A tryptophan on a β-strand marked the binding site of the target, a DUF302 domain-containing protein. Two helices of a 77-residue minibinder met around its ring: helix 2 followed the strand, and helix 3 covered the largely hydrophobic surface beside it. All structures and outcomes described here were computed, not measured.

Target sequence: MDNSLLAGLFHWYSPYDVAQTARQLEDALKVQGFTIFTHFDHSRAAQEVGYQMLPTEVLVFGNPKGGTPLMLAAPTLAIDLPSKILIRQDKNLTVEVFFNRRALK

Starting binder: MKSLKEFLLEALEELIEIAEKFEDDEKVKNNLDEAKEFYEEIKELEDDEVDEEDVIALDLGELMIKIGIDKVKEDNQ

A model of the two together, with the target as the first chain:
């Protein structure tokens, strides 16, 4: 799988594990005025149903002051909001951070 | 008065200059490469195509590069 399939994703690397990276990102987002609506710990969820999965977390965040006018203008954008960051460890133990640019543009 | 695009390009230039001082270390080099790609992407956008999500992406990149640099310095002590 080459990197051309990742077009449209911003991709960064972290030298820390997934949990610490997610905590640092949550703190930074809150300092910038975003709300963390929820998070998903997919590897924990996988373990609870009997699977092993490399650490994988998703942060769901946004600012209703910015997001609400967009949805009023184009209601179907609700399926793509709020914004999401993926933090995951790959098979080489590299910790990666992905952020998806809105495809509408 | 600076546009958001001009602001992002200047911020990315500064970030790249800082990160290049550590380009021999993978903890920084991989993000330096991503920042250079991001810079080229922003250059190709019109002013009105740059938005808040580009600012978030920059902020994430700045954080990841700072973390990488701090780790390089820590490992060299």
């Amino acid at each position: 799988m080459d990197n051309s399939l990742l077009a449209g994703l911003f991709h960064w690397y972290s030298p820390y594990d997934v949990a610490q990276t997610a905590r640092q990102l949550e703190d930074a987002l809150k300092v910038q005025g975003f709300t963390i609506f929820t998070h998903f710990d997919h590897s924990r969820a996988a373990q609870e149903v009997g699977y092993q999965m490399l650490p994988t977390e998703v942060l769901v965040f946004g600012n209703p002051k910015g997001g609400t006018p967009l949805m009023l203008a184009a209601p179907t954008l609700a399926i793509d909001l709020p914004s999401k960051i993926l933090i995951r460890q790959d098979k080489n133990l590299t910790v990666e951070v992905f952020f998806n640019r809105r495809a509408l543009k | 008065m600076k546009s958001l695009k001009e602001f992002l390009l200047e911020a990315l230039e500064e970030l790249i200059e800082i990160a290049e001082k550590f380009e021999d270390d993978e903890k920084v080099k991989n993000n330096l490469d991503e920042a250079k790609e991001f810079y080229e992407e922003i250059k190709e956008l019109e002013d009105d195509e740059v938005d808040e999500e580009d600012v978030i992406a920059l902020d994430l990149g700045e954080l990841m590069i700072k973390i990488g640099i701090d780790k390089v310095k820590e490992d060299n002590q």

## Mutant 1: L60I/I67L

The calculation favored L60I/I67L, which became the running best. In binder helix 3, I60 kept the leucine's contacts with target I85 and F99 and added W12 and L25. L67 stayed against target P15 and Y16 and also reached Q24. Both replacements only moved a branch point, suggesting a better fit of shape, though neither was tested alone.

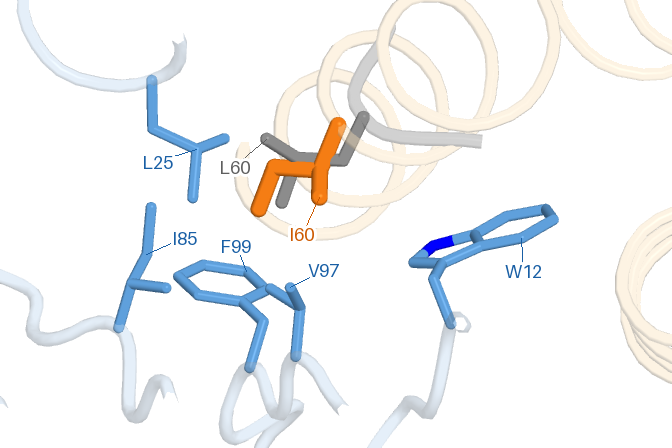
L60I among target W12, L25, I85, V97 and F99, with the old side chain gray, the new one orange and target residues blue. Each close-up shows one of several predicted models, with close polar atoms joined by dashes; some don't hold up in repeat predictions, and the text doesn't count them.

## Mutant 2: D59Y/L63P

D59Y/L63P was neither favored nor disfavored, and was not kept. Where D59 had grazed target Q32, tyrosine rested on Q32 and F34. P63 touched target A28 in place of L25. The added aromatic packing may have offset the usual cost of proline in a helix.

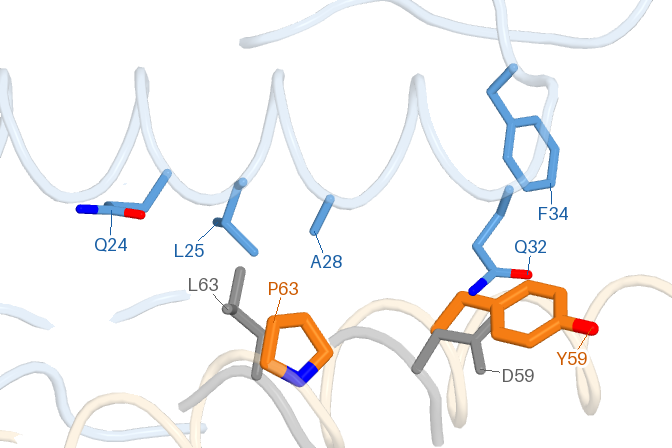
D59Y/L63P beside target Q24, L25, A28, Q32 and F34.

## Mutant 3: I56W

I56W was favored and carried forward. Like isoleucine, this helix 3 tryptophan lay against target F34 and F99, but it exchanged F61 for S83. Its broad ring plausibly suited the aromatic patch. Elsewhere, binder E34 gained a hydrogen bond to the backbone of target H11 and a salt bridge to R101.

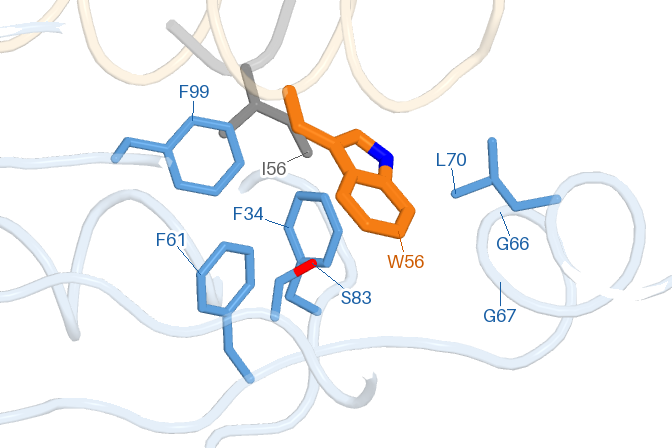
I56W with target residues including F34, F61, S83 and F99.

## Mutant 4: N30D

The calculation disfavored N30D. Either side chain at this helix 2 position touched target Y13, but in the mutant binder K27 left Y13 and S14, and binder E34 lost its backbone hydrogen bond. The new negative charge may have unsettled the helix along the strand.

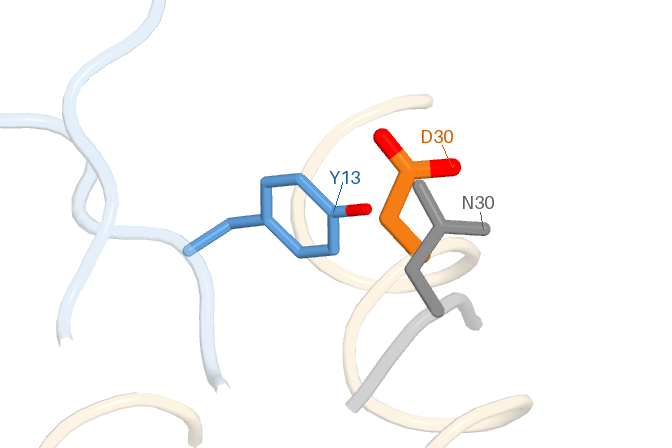
N30D next to target Y13.

## Mutant 5: D51E/K71Y

D51E/K71Y was strongly disfavored. In a binder loop, D51 had formed salt bridges with target R102 and K105, whereas the longer glutamate merely touched K105. Y71 retained the lysine's contacts with target P15 and Y16. Lost charge pairing was a plausible cause, although the two replacements were not separated.

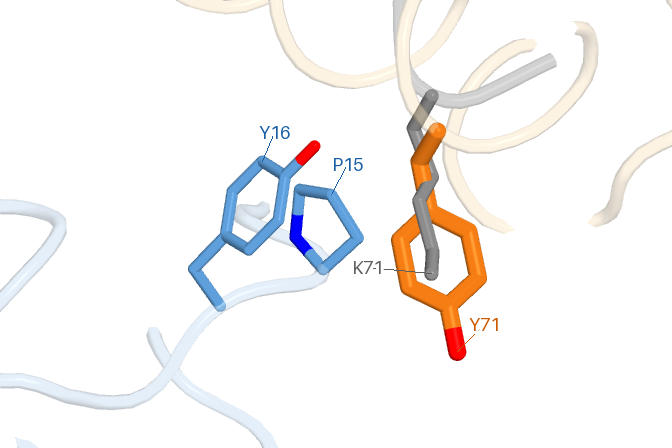
K71Y beside target P15 and Y16.

## Mutant 6: L45Y

L45Y was disfavored relative to the running best. The loop leucine had no consistent partner, while tyrosine lay against target R101 and hydrogen-bonded to it. That arginine's salt bridge with binder E34 gave way to one with D54. These contacts did not readily explain the outcome.

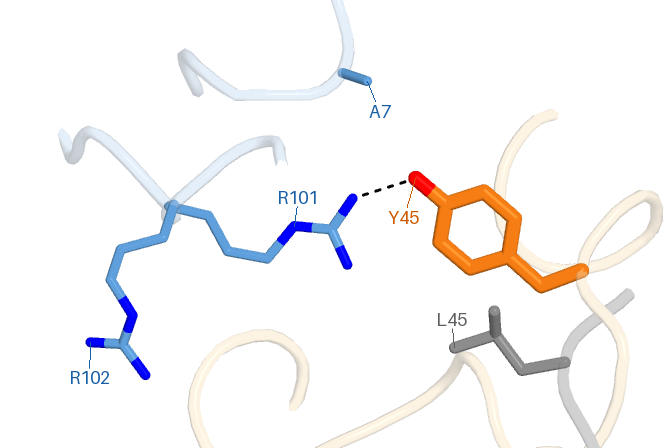
L45Y near target A7, R101 and R102.

## Mutant 7: E34F

The calculation strongly disfavored E34F. The helix 2 glutamate had rested on target F10, H11 and W12, hydrogen-bonded to the H11 backbone and paired with R101. Phenylalanine touched target L5, F10 and W12 but could make neither polar interaction. Hydrophobic contact was apparently a poor substitute.

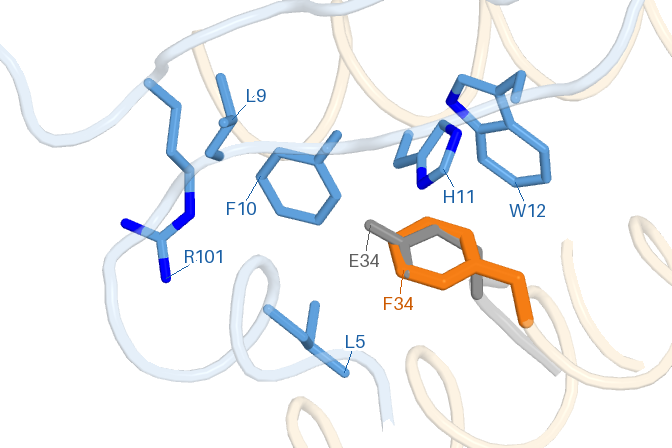
E34F among target L5, L9, F10, H11, W12 and R101.

## Mutant 8: E34F/M64W

E34F/M64W was heavily disfavored, and the binder could not be placed reliably, leaving its new contacts unknown. In helix 3, M64 had fitted against target W12, S14 and V97. Tryptophan may have been too bulky there, but E34F was already very costly alone.

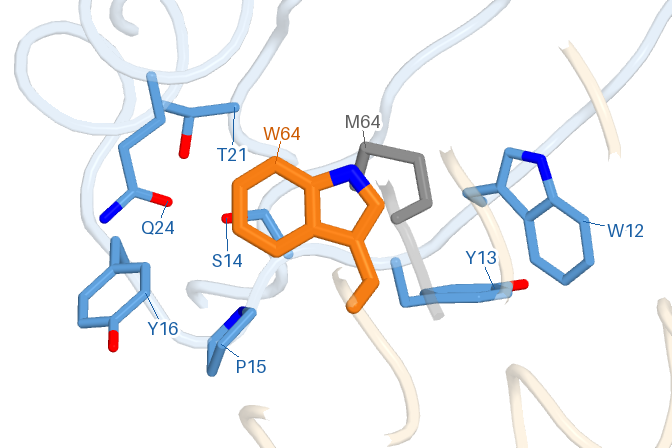
M64W with target residues including W12, S14, Y16 and T21.

## Mutant 9: F38D/L67R

F38D/L67R was disfavored by a wide margin. Binder position 38 still touched target F10, and position 67 still touched P15 and Y16, but the binder shifted and its E34 lost both polar interactions. Each replacement put a charge against nonpolar surface, probably at a cost in shedding water.

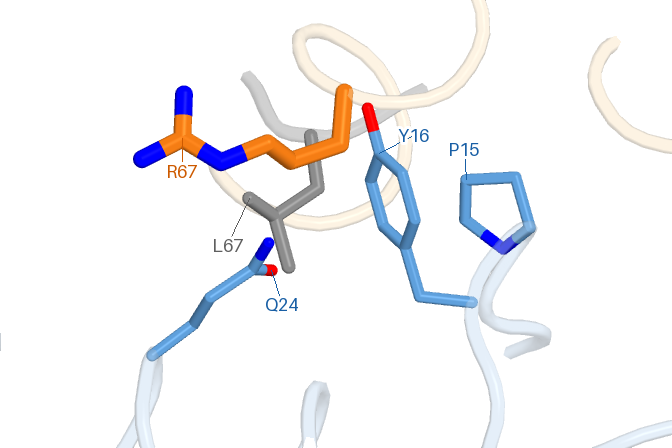
L67R beside target P15, Y16 and Q24.

## Mutant 10: D59R

The charge reversal D59R was disfavored. Aspartate had brushed target Q32 and F34, and arginine only skimmed Q32, so local contacts explained little. Farther away, binder E34 lost its polar links to target H11 and R101, which may have contributed.

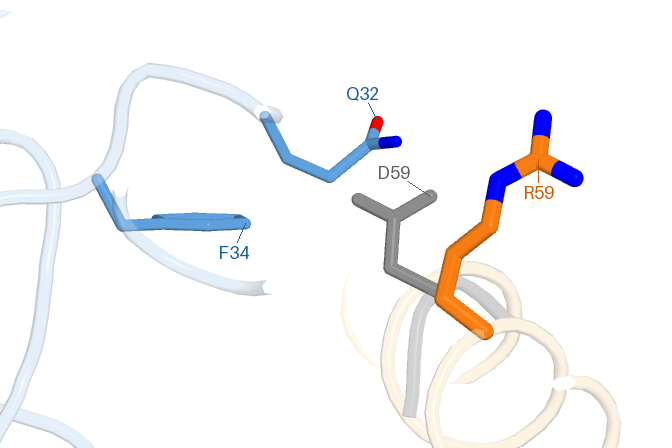
D59R near target Q32 and F34.

## Mutant 11: N31A/W56I

The calculation heavily disfavored N31A/W56I. In helix 2, N31 had lain on target W12 and Y13 and hydrogen-bonded to the Y13 backbone. Alanine held no lasting contact, and the binder moved. I56 regained target F61 in place of S83. Since W56I undid only a moderate gain, losing the asparagine probably added to the penalty.

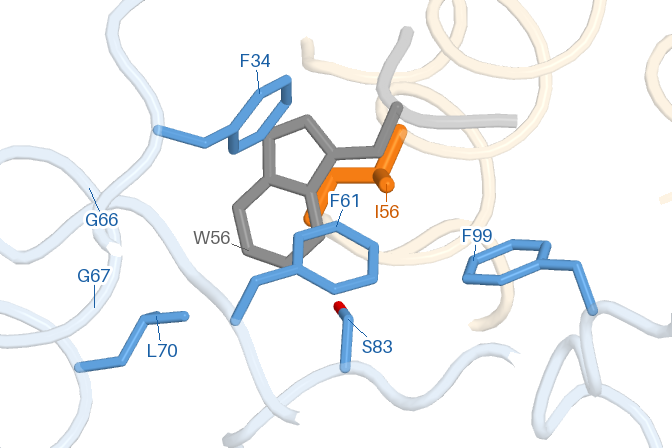
W56I with target residues including F34, F61, S83 and F99.

## Mutant 12: E41Y

The calculation was essentially indifferent to E41Y, so the running best stood. This helix 2 position gave up a salt bridge with target R101 for packing against L5 and F10, apparently an even trade.

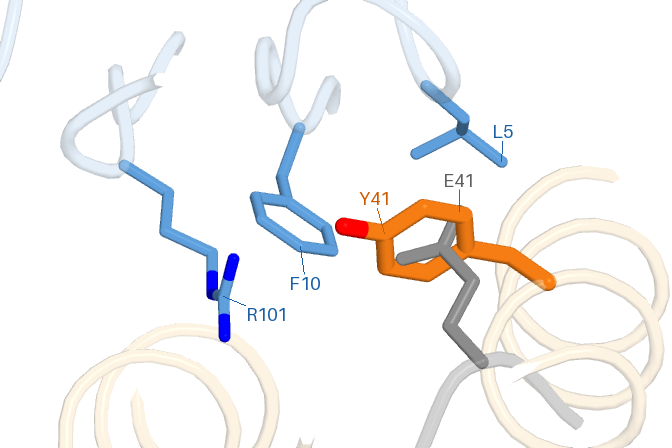
E41Y beside target L5, F10 and R101.

## Mutant 13: W56I/M64N

W56I/M64N was strongly disfavored. I56 again traded target S83 for F61. N64 kept target W12 and touched Y13, but lost the methionine's contacts with S14 and V97. Beyond any cost of reverting position 56, a short polar amide probably filled this space poorly.

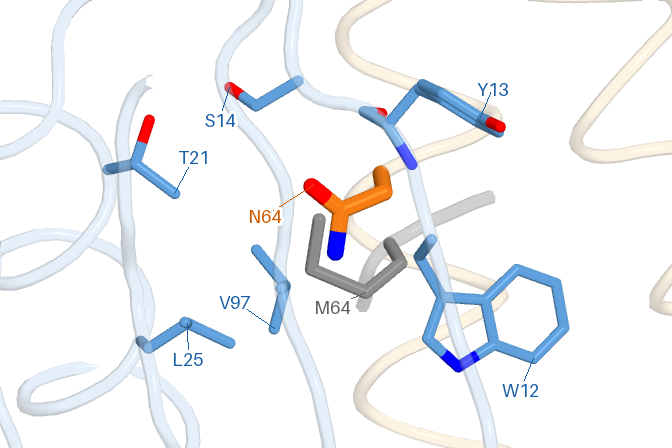
M64N among target W12, Y13, S14, T21, L25 and V97.

## Mutant 14: E53H/W56I

E53H/W56I was favored by the calculation and became the running best. In helix 3, E53 had scarcely reached target F99, whereas histidine settled against F99 and N100 and hydrogen-bonded to the N100 backbone. I56 returned to target F34, F61 and F99.

This design differed from mutant 1 only by E53H, yet surpassed mutant 3, which had itself surpassed mutant 1. The gain could therefore be assigned to histidine, probably because its ring combined packing with hydrogen bonding.

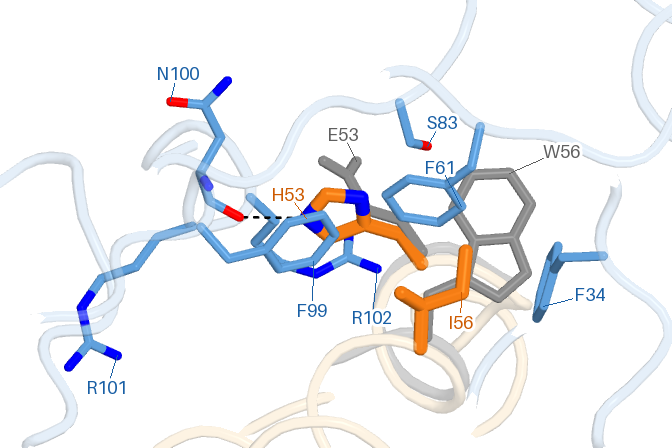
E53H/W56I with target F34, F61, S83, F99, N100, R101 and R102.

## Mutant 15: N31D/D59T

The calculation disfavored N31D/D59T by a large margin. D31 preserved the asparagine's contacts, including the hydrogen bond to target Y13, and T59 added target A28 to Q32. These local contacts did not account for the outcome. Binder E34 and E37 did lose their salt bridges with target R101, and a charge against the strand may have been costly.

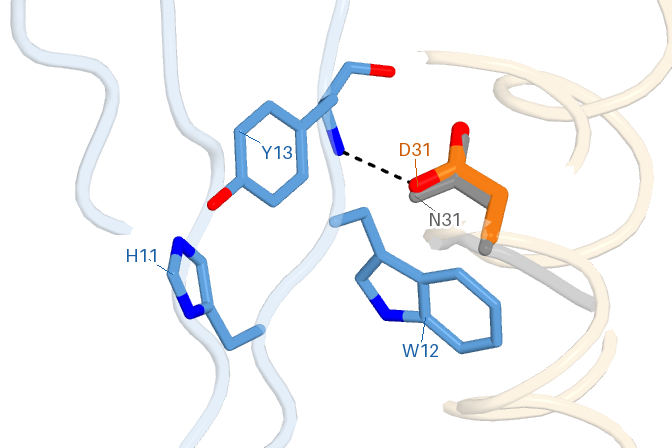
N31D beside target H11, W12 and Y13.

## Mutant 16: N30A/L63T

N30A/L63T came out about level with the running best and was not retained. A30 still touched target Y13, while position 63 kept target L25 and exchanged Q24 for A28. The tolerance of alanine suggested that N30D had suffered more from adding a charge than from losing an amide.

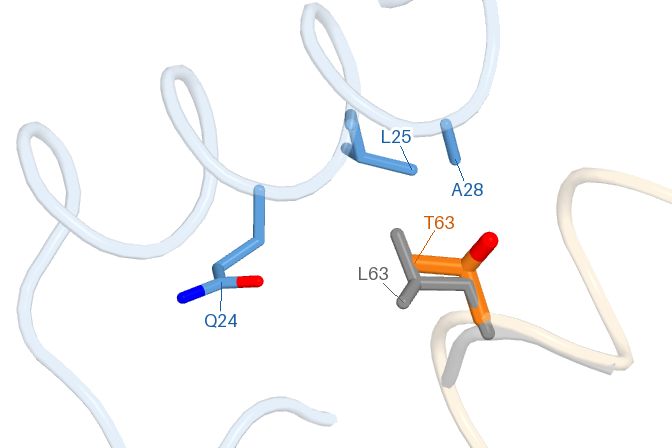
L63T near target Q24, L25 and A28.

## Mutant 17: M64I

M64I was strongly disfavored. Isoleucine touched the same target residues as methionine, W12, S14 and V97, but binder E34 lost its hydrogen bond and salt bridge. A shorter, β-branched side chain may have seated the helices less well than flexible methionine did.

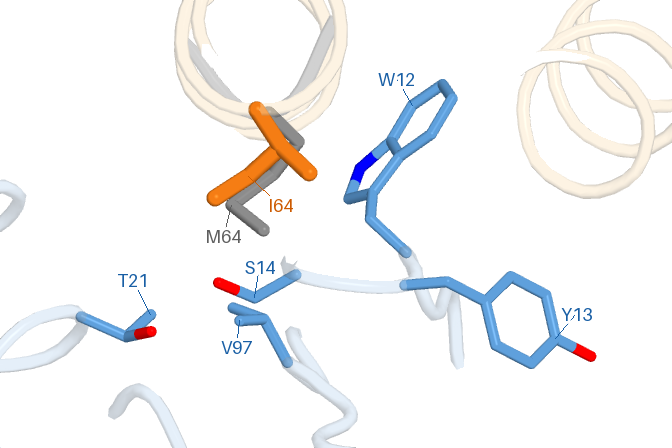
M64I among target W12, Y13, S14, T21 and V97.

## The resulting design

The best design overall was mutant 14, which carried E53H/L60I/I67L and was strongly favored over the starting binder.

Final binder: MKSLKEFLLEALEELIEIAEKFEDDEKVKNNLDEAKEFYEEIKELEDDEVDEHDVIALDIGELMIKLGIDKVKEDNQ

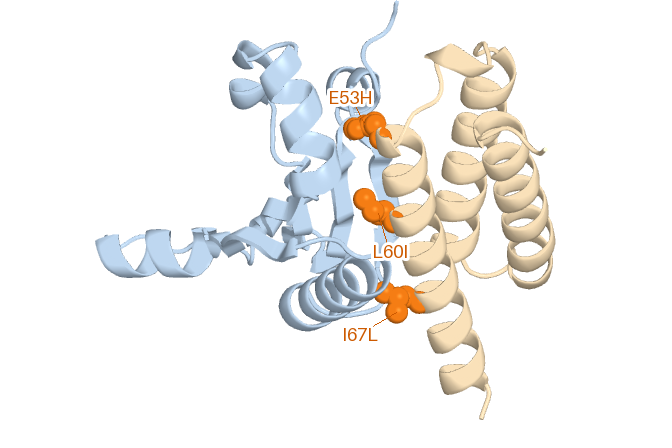
The whole final complex, with the target pale blue, the binder pale orange and side chains that differ from the start as orange spheres.

## What the predictions favored

Along binder helix 2, the predictions favored polar side chains that hydrogen-bonded to the target backbone on either side of W12: N31 to Y13, and E34 to H11. Binder F38 supplied aromatic packing on target F10, and acidic binder residues, including E34 and D51, paired with target R101 and R102.

Along helix 3, they favored hydrophobic side chains of particular shapes: methionine at 64 against target W12 and V97, and the pair of I60 on target I85 and F99 with L67 on P15 and Y16. Histidine suited position 53, beside target F99 and N100. Position 56 accepted isoleucine or tryptophan, with tryptophan preferred alongside E53 but untested with H53. Binder positions 41 and 63 appeared more tolerant.

The replacements to avoid were phenylalanine at 34, isoleucine at 64, aspartate at 30, tyrosine at 45 and arginine at 59. Paired replacements also argued, less directly, against altering N31, putting a short polar residue at 64, or placing charges at 38 and 67.